# Designing a nanobody against acyl carrier protein

A protein surface that mixes hydrophobic, polar and charged side chains poses a chemical problem: a binder must cover the greasy groups without stranding the polar ones away from water or a partner. The site considered here, on acyl carrier protein from Bacteroidota, is such a surface. All structures and binding effects below are predicted by computation, not measured.

Target sequence: METTEIKEKISEALVSVLGHSNFETNDELTAQDVDGWDSLSHMMIITKIEEQFDIKFKLRDLNKLKNLGSLVSVIQGKI

Starting nanobody: QVQLVESGGGLVQAGGSLRLSCAASGSTFDLNTTGWYRQAPGKERELVAAIRAKGDIMYYADSVKGRFTISRDNAKNTVYLQMNSLKPEDTAVYYCAALDGSFFLFYWGQGTQVTVSS

This is the structural model for those sequences.
């Protein structure tokens, strides 16, 4: 799956959980840059992404997540 | 340096109730969202319920809505999962997990077994 497609699906998950699309999909995007992305919505976003890509994150995968770029990399390693 | 200890699991008849406790040690309890996950034999771990550090917003999986209630007692640094109307499908190891505000650190408990007999 192309990186662009992965980012599009992640963007859909963010919109689905957060209720808005006010963010840019660059590799440096962090939760601090996105309104409503906190530790609770993060748990929900991860669940939504697991659903969209039919994958399961392990604890060590979750602890690697730093920004959109790292999220894409972890997803690519699991699909 | 946060440690989480689950308790309250056990064997219970279908239709019964249990209350799980997640006691936190360390100074970050007020900053962490706490969630309950469960893992049944042969299945992947799933998020069951979560509660924000302030206690004002809660999440429940559809499979447990109306039966399970998550709550916090900040004086005791403890999060509870009240499980009512238990079903054999609820049989799993239940883990509490906490995620700090930066979402880079998950803190994870050892788990407590819940077994619901028919």
């Amino acid at each position: 799956m192309e990186t662009t497609e992965i980012k599009e699906k992640i963007s859909e998950a963010l919109v689905s959980v957060l209720g808005h699309s006010n963010f840019e999909t660059n590799d440096e995007l962090t939760a601090q840059d996105v309104d409503g992305w906190d530790s609770l919505s993060h748990m929900m976003i991860i669940t939504k992404i697991e659903e969209q890509f039919d994958i399961k994150f392990k604890l060590r995968d979750l602890n690697k997540l730093k920004n959109l770029g790292s999220l894409v990399s972890v997803i690519q390693g699991k699909i | 340096q946060v440690q989480l200890v689950e308790s309250g699991g056990g064997l219970v008849q279908a239709g019964g109730s249990l209350r799980l406790s997640c006691a936190a040690s360390g100074s970050t309890f007020d900053l962490n969202t706490t969630g309950w996950y469960r893992q049944a034999p042969g299945k992947e771990r799933e998020l069951v319920a979560a509660i924000r550090a302030k206690g004002d917003i809660m999440y429940y999986a559809d499979s447990v809505k109306g039966r399970f209630t998550i709550s916090r007692d900040n004086a005791k640094n403890t999060v509870y999962l009240q499980m009512n109307s238990l079903k054999p499908e609820d049989t799993a190891v239940y883990y509490c997990a906490a995620l700090d505000g930066s979402f880079f650190l998950f803190y994870w408990g050892q788990g407590t077994q819940v077994t619901v007999s028919s």

Numbering runs sequentially along each chain rather than by an antibody scheme. Every swap is made in the nanobody, and each variant is compared with its parent, the best design so far. The starting nanobody has no reliably predicted binding pose.

1. Predicted engagement of the target by the Leu105Arg/Phe106Leu variant wanes. These CDR3 swaps add a charge and remove an aromatic ring, but neither design docks convincingly, so no contact explains the decline. The parent stays.

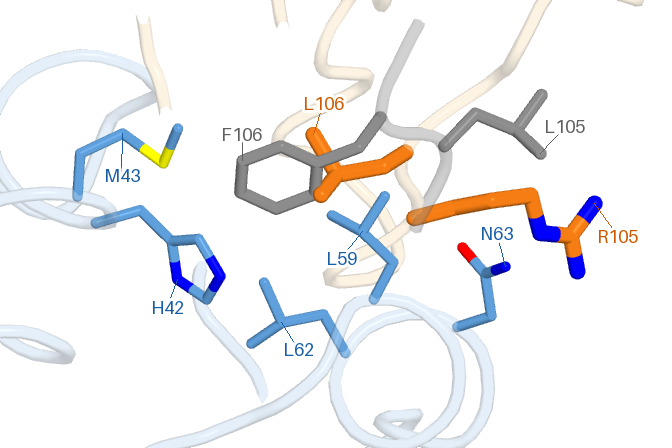
Phe106Leu and Leu105Arg near target His42, Leu62 and Asn63, with old side chains gray, new ones orange and target residues blue. In every panel, a dashed line is a polar contact in that particular model; the discussion ignores those that don't recur across predictions.

2. The Phe103Leu/Phe104Asp variant brings no predicted gain and no loss. Trading two CDR3 rings for an aliphatic group and a carboxylate leaves the pose unresolved, and neither swap is kept.

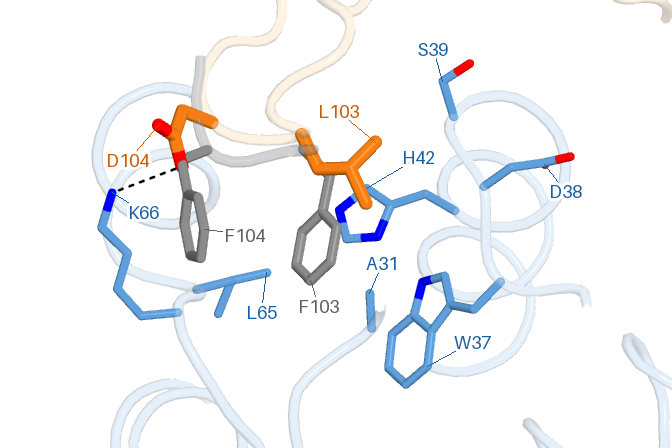
Phe103Leu and Phe104Asp near target Trp37, Ser39 and His42.

3. In silico, the Thr33Ile/Leu99Asn variant's affinity declines relative to the parent. CDR1 loses a hydroxyl while CDR3 gains an amide. Without a dependable pose the cause remains open, and both swaps are discarded.

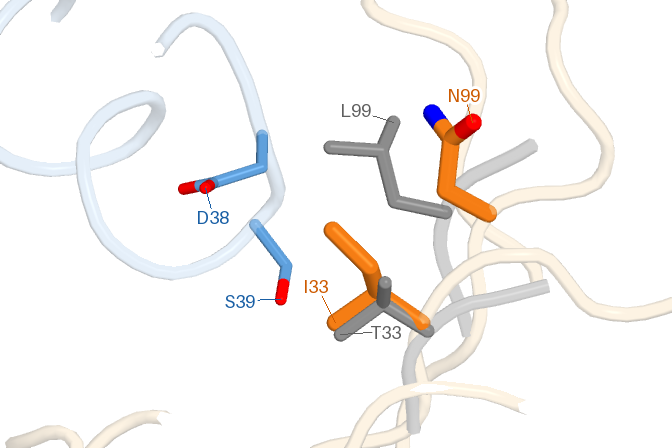
Thr33Ile and Leu99Asn near target Asp38 and Ser39, with the old binder laid onto the new pose.

4. Thr33Ser/Phe106Tyr yields a tighter predicted binder, which becomes the parent. A well-defined pose now appears. Ser33 hydrogen-bonds to target Ser39 and the backbone of target Leu40. Tyr106 rests against target His42 and Leu62, and its backbone hydrogen-bonds to target Asn63. Serine may fit where threonine's extra methyl group does not, although the two swaps cannot be credited separately.

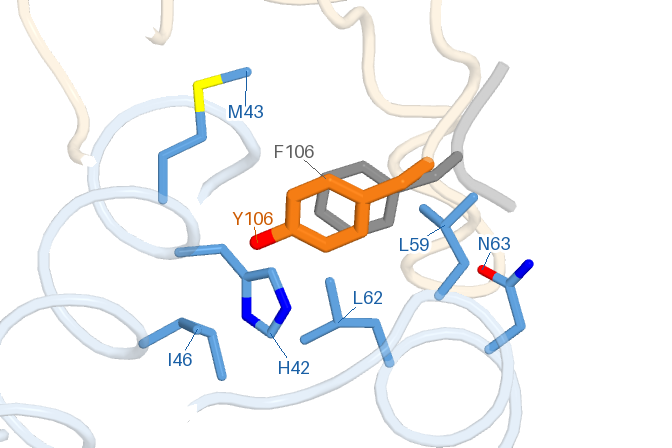
Phe106Tyr among target His42, Met43, Leu62 and Asn63.

5. Modelled engagement by the Phe104Leu/Leu105Asp variant persists essentially unchanged, so the parent stays. Phe104 lies against target Ala31 and His42, whereas Leu104 only grazes target Asn63, Leu65 and Lys66. Asp105 gives up leucine's contact with target Asn63. These sparser contacts do not explain the even result.

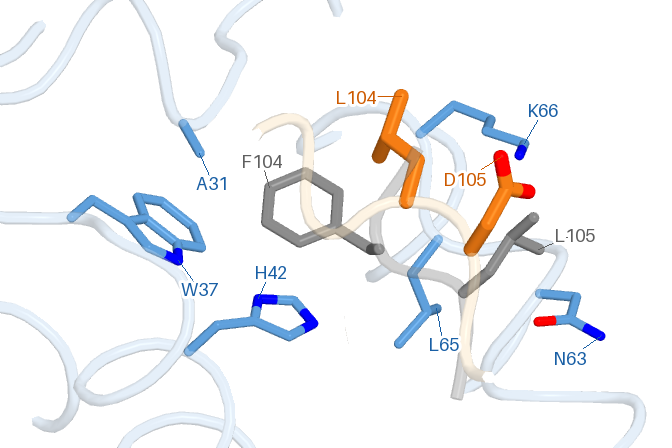
Phe104Leu and Leu105Asp near target Ala31, His42, Asn63 and Lys66.

6. The Leu99Val/Leu105Phe variant is a keeper, predicted to bind better. Val99 retains leucine's contacts with target Ser39 and Met43 but no longer reaches His42, while Phe105 meets target Asn63 as its predecessor does. Binder Ala50 also gains contact with target Met43. The shorter valine may let the surfaces settle together, but the gain belongs to the pair.

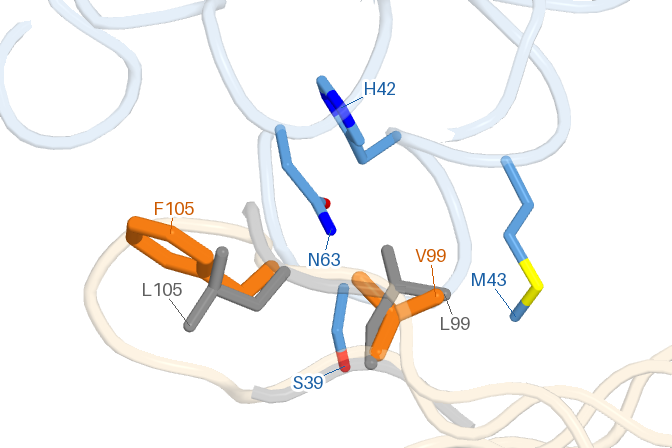
Leu99Val and Leu105Phe with target Ser39, His42, Met43 and Asn63.

7. The computed affinity of the Ala50Val/Phe105Asn variant falls below that of the parent, which is retained. In CDR2, Val50 reaches target Leu40 as well as Met43, and Asn105 still touches target Asn63. Binder Tyr37 and Leu47 gain packing, but binder Glu44 approaches target Asp54. Repulsion between these carboxylates, or loss of the ring at 105, may outweigh the added contacts.

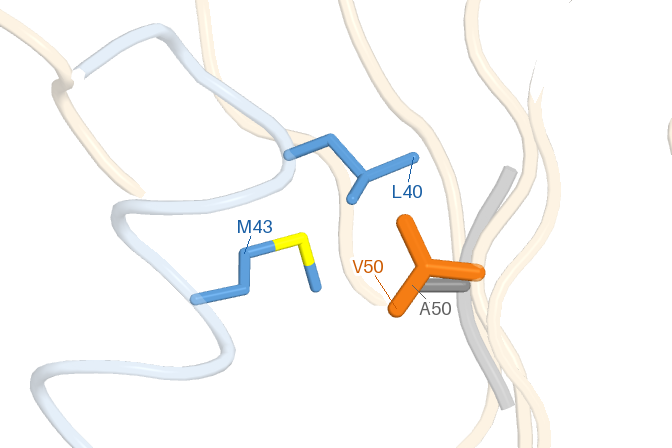
Ala50Val beside target Leu40 and Met43.

8. Arg52Asn/Phe104Leu, applied to the parent, yields a tighter binder in the model and is carried forward. Asn52 stays against target Leu40 but forfeits arginine's salt bridge to target Asp38. Leu104 keeps target Ser39 and His42 while shedding the ring's contacts with Ala31, Trp37 and Asp38. Smaller side chains may seat more easily, though the contacts alone do not account for the gain.

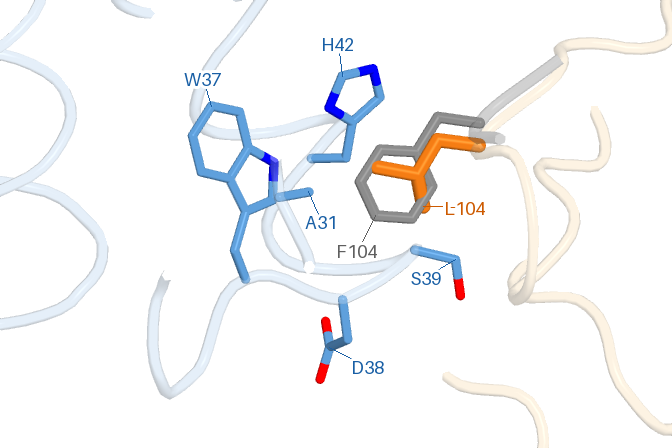
Phe104Leu with target Ala31, Trp37, Asp38, Ser39 and His42.

9. Predicted engagement by the Gly35Asn/Val99Ser variant wanes sharply, and the parent stays. In the parent, Gly35 brushes target Met43, and Val99 covers target Ser39 and Met43. The variant has no trustworthy pose. Added bulk at 35 and lost hydrophobic surface at 99 could each spoil the fit around the methionine.

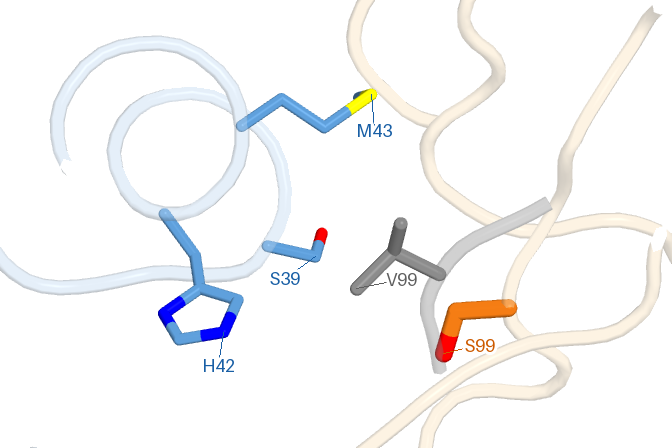
Val99Ser near target Ser39, His42 and Met43, with the variant laid onto the earlier pose.

10. The Phe103Ser/Phe105Asp variant is kept, with better expected binding. Neither residue at 103 holds a lasting target contact. Asp105 preserves the contact with target Asn63 and adds a salt bridge to target Lys66, while binder Trp108 gains packing against target Leu62. The charge pair plausibly helps, but its effect is not isolated, and aspartate forms no such bridge in variant 5.

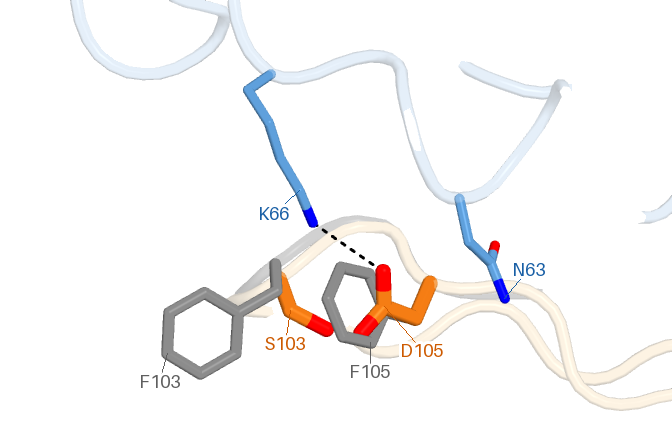
Phe105Asp and Phe103Ser with target Asn63 and Lys66.

11. In silico, the Ser33Tyr/Val99Thr variant's affinity declines steeply, and both swaps are dropped. The pose becomes uncertain, leaving no sign of Ser33's hydrogen bonds to target Ser39 and Leu40. Tyrosine is probably too large for serine's place, and threonine, although shaped like valine, would bring a hydroxyl toward hydrophobic target Met43.

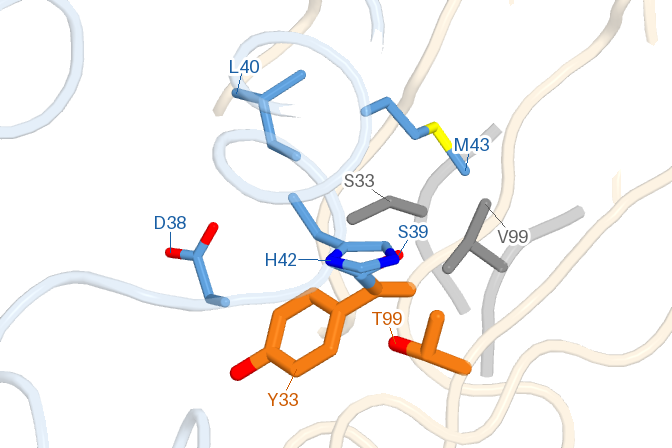
Ser33Tyr and Val99Thr near target Ser39, Leu40 and Met43.

12. Phe29Ser/Asp56Gly yields a predicted binder about equivalent to the parent and is not adopted. Neither position, in CDR1 and CDR2 respectively, steadily touches the target before or after. Binder Trp108 loses its contact with target Leu62 at no evident cost.

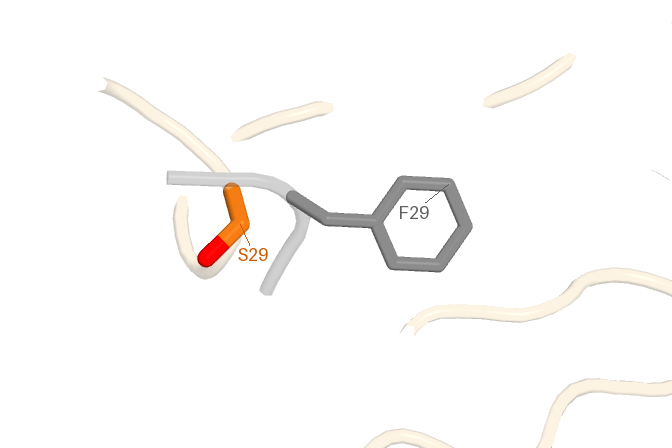
Phe29Ser, with no target residue close enough to be drawn.

13. Computed engagement by the Ser33Leu/Thr34Gly variant weakens greatly, so the parent stands. Leu33 loses serine's hydrogen bonds and packing with target Ser39 and Leu40, while position 34 still skims target Met43. Binder Asn32 and Val99 make new contacts with target Ser39, but bonds to target Lys56 and Lys66 disappear. Leucine's bulk or glycine's flexibility may displace the wider interface.

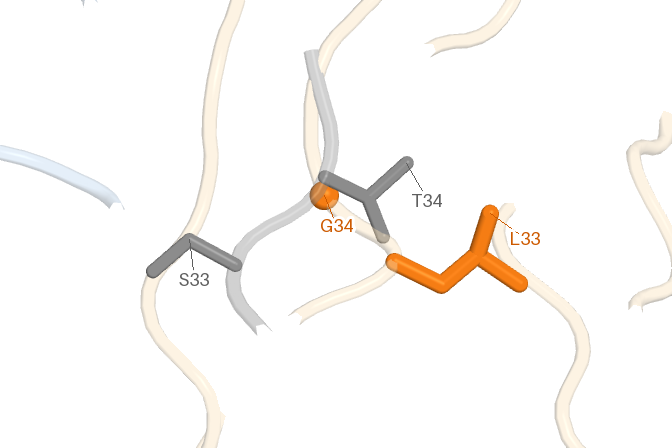
Ser33Leu and Thr34Gly, with the old binder laid onto the new pose.

14. The Ile57Ser/Tyr106Leu variant is one to drop, predicted to bind far worse. Ser57 scarcely reaches target Leu40, against which isoleucine sits. Leu106 keeps the backbone hydrogen bond to target Asn63 but exchanges tyrosine's contacts with target His42, Met43 and Leu62 for Leu59. The salt bridge to target Lys66 also goes. Loss of the broad aromatic face is a likely cause.

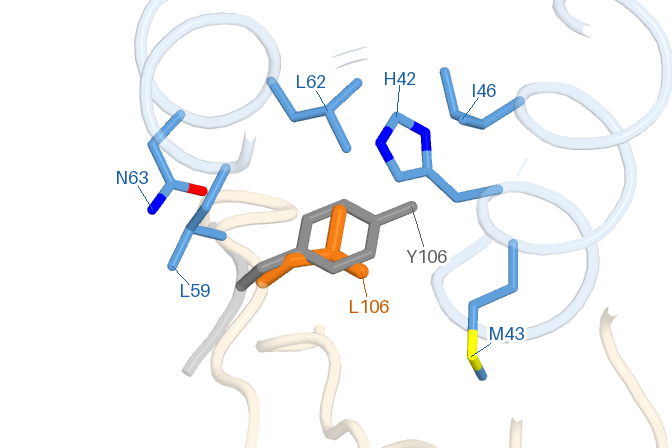
Tyr106Leu among target His42, Met43, Leu59, Leu62 and Asn63.

15. The modelled affinity of the Asn32Gly/Ile57Ala variant is on par with the parent, which stays. Gly32 gains a glancing contact with target Ser39, and Ala57 loses most of isoleucine's contact with target Leu40. This tolerance at 57 suggests that position 106 is the larger problem in variant 14.

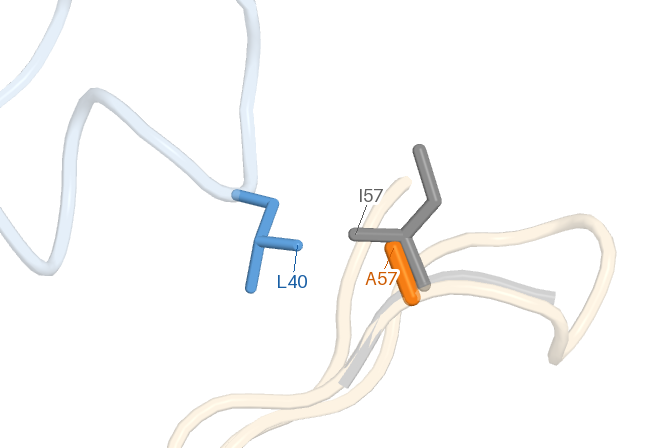
Ile57Ala beside target Leu40.

16. Thr34Val/Met58Thr yields a binder expected to match the parent and is set aside. Valine, like the similarly shaped threonine, only brushes target Met43, and neither side chain at 58 engages the target consistently.

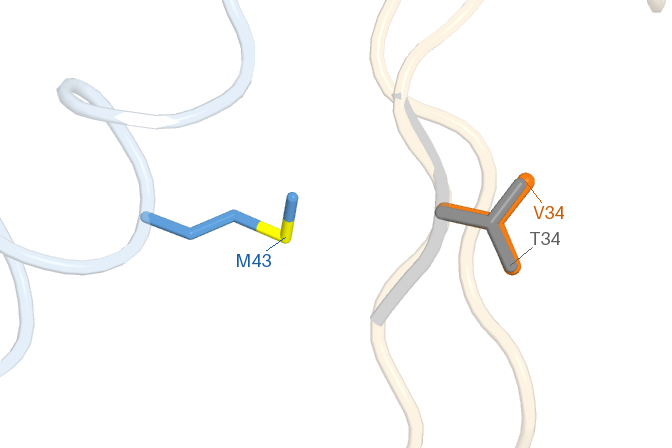
Thr34Val beside target Met43.

17. Predicted engagement by the Leu31Ile/Thr34Val variant holds about level, and the parent remains. Position 31 has no persistent target contact with either isomer, and Val34 again grazes target Met43. The hydroxyl at 34 appears dispensable.

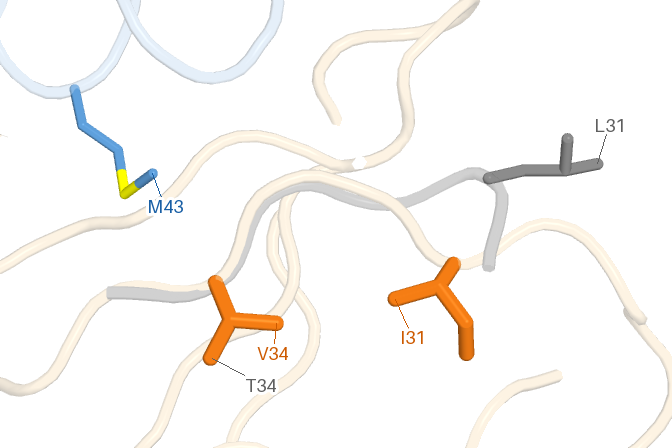
Thr34Val and Leu31Ile with target Met43.

18. The Gly101Asn/Asp105Tyr variant shows no computed gain or loss and is not kept. Asn101 hydrogen-bonds to both the backbone and side chain of target Ser39, which glycine hardly touches. Tyr105 stays against target Asn63 but loses the salt bridge to Lys66, and binder Trp108 leaves target Leu62. The new bonds may offset these losses.

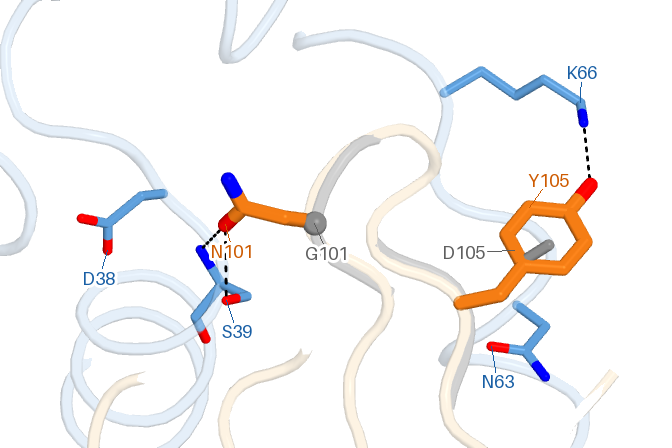
Asp105Tyr and Gly101Asn with target Asp38, Ser39, Asn63 and Lys66.

The best design overall is variant 10, predicted to bind far better than the starting nanobody and with a confidently modelled interface. Relative to the start, it carries Thr33Ser, Arg52Asn, Leu99Val, Phe103Ser, Phe104Leu, Leu105Asp and Phe106Tyr.

Final sequence: QVQLVESGGGLVQAGGSLRLSCAASGSTFDLNSTGWYRQAPGKERELVAAINAKGDIMYYADSVKGRFTISRDNAKNTVYLQMNSLKPEDTAVYYCAAVDGSSLDYYWGQGTQVTVSS

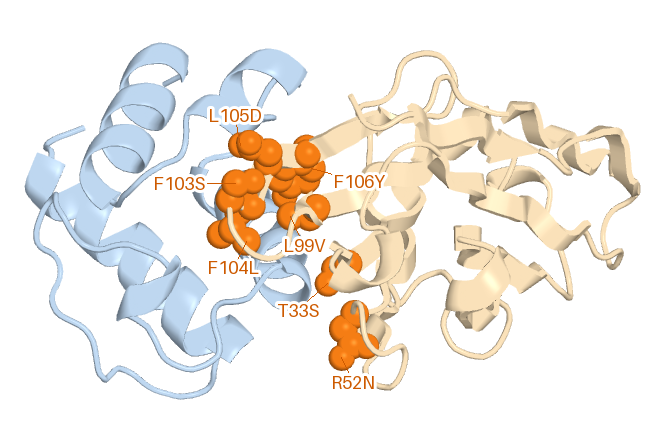
The final complex, with the target pale blue, the binder pale orange and side chains that differ from the start as orange spheres.

Because the swaps come in pairs, preferences at single positions are inferences. The predictions favor a small hydrogen-bonding serine at binder position 33, facing target Ser39 and Leu40, a compact hydrophobic valine at 99 against target Met43, and an aromatic tyrosine at 106 across target His42, Met43 and Leu62. Around this core, binder Leu47 and Ala50 also cover target Met43, Asn52 meets target Leu40, and Leu104 meets target Ser39 and His42. Binder Asp105 supplies a seemingly replaceable charge partner for target Lys66, and framework Arg45 and Trp108 extend the interface to target Leu59.

The predictions disfavor variants with bulk at binder position 33, polar side chains at 99 or leucine in place of the ring at 106, and they suggest caution about enlarging Gly35 or Ala50. Above all, they favor a close, nonpolar fit around target Met43, bordered by a small hydrogen-bond partner for target Ser39.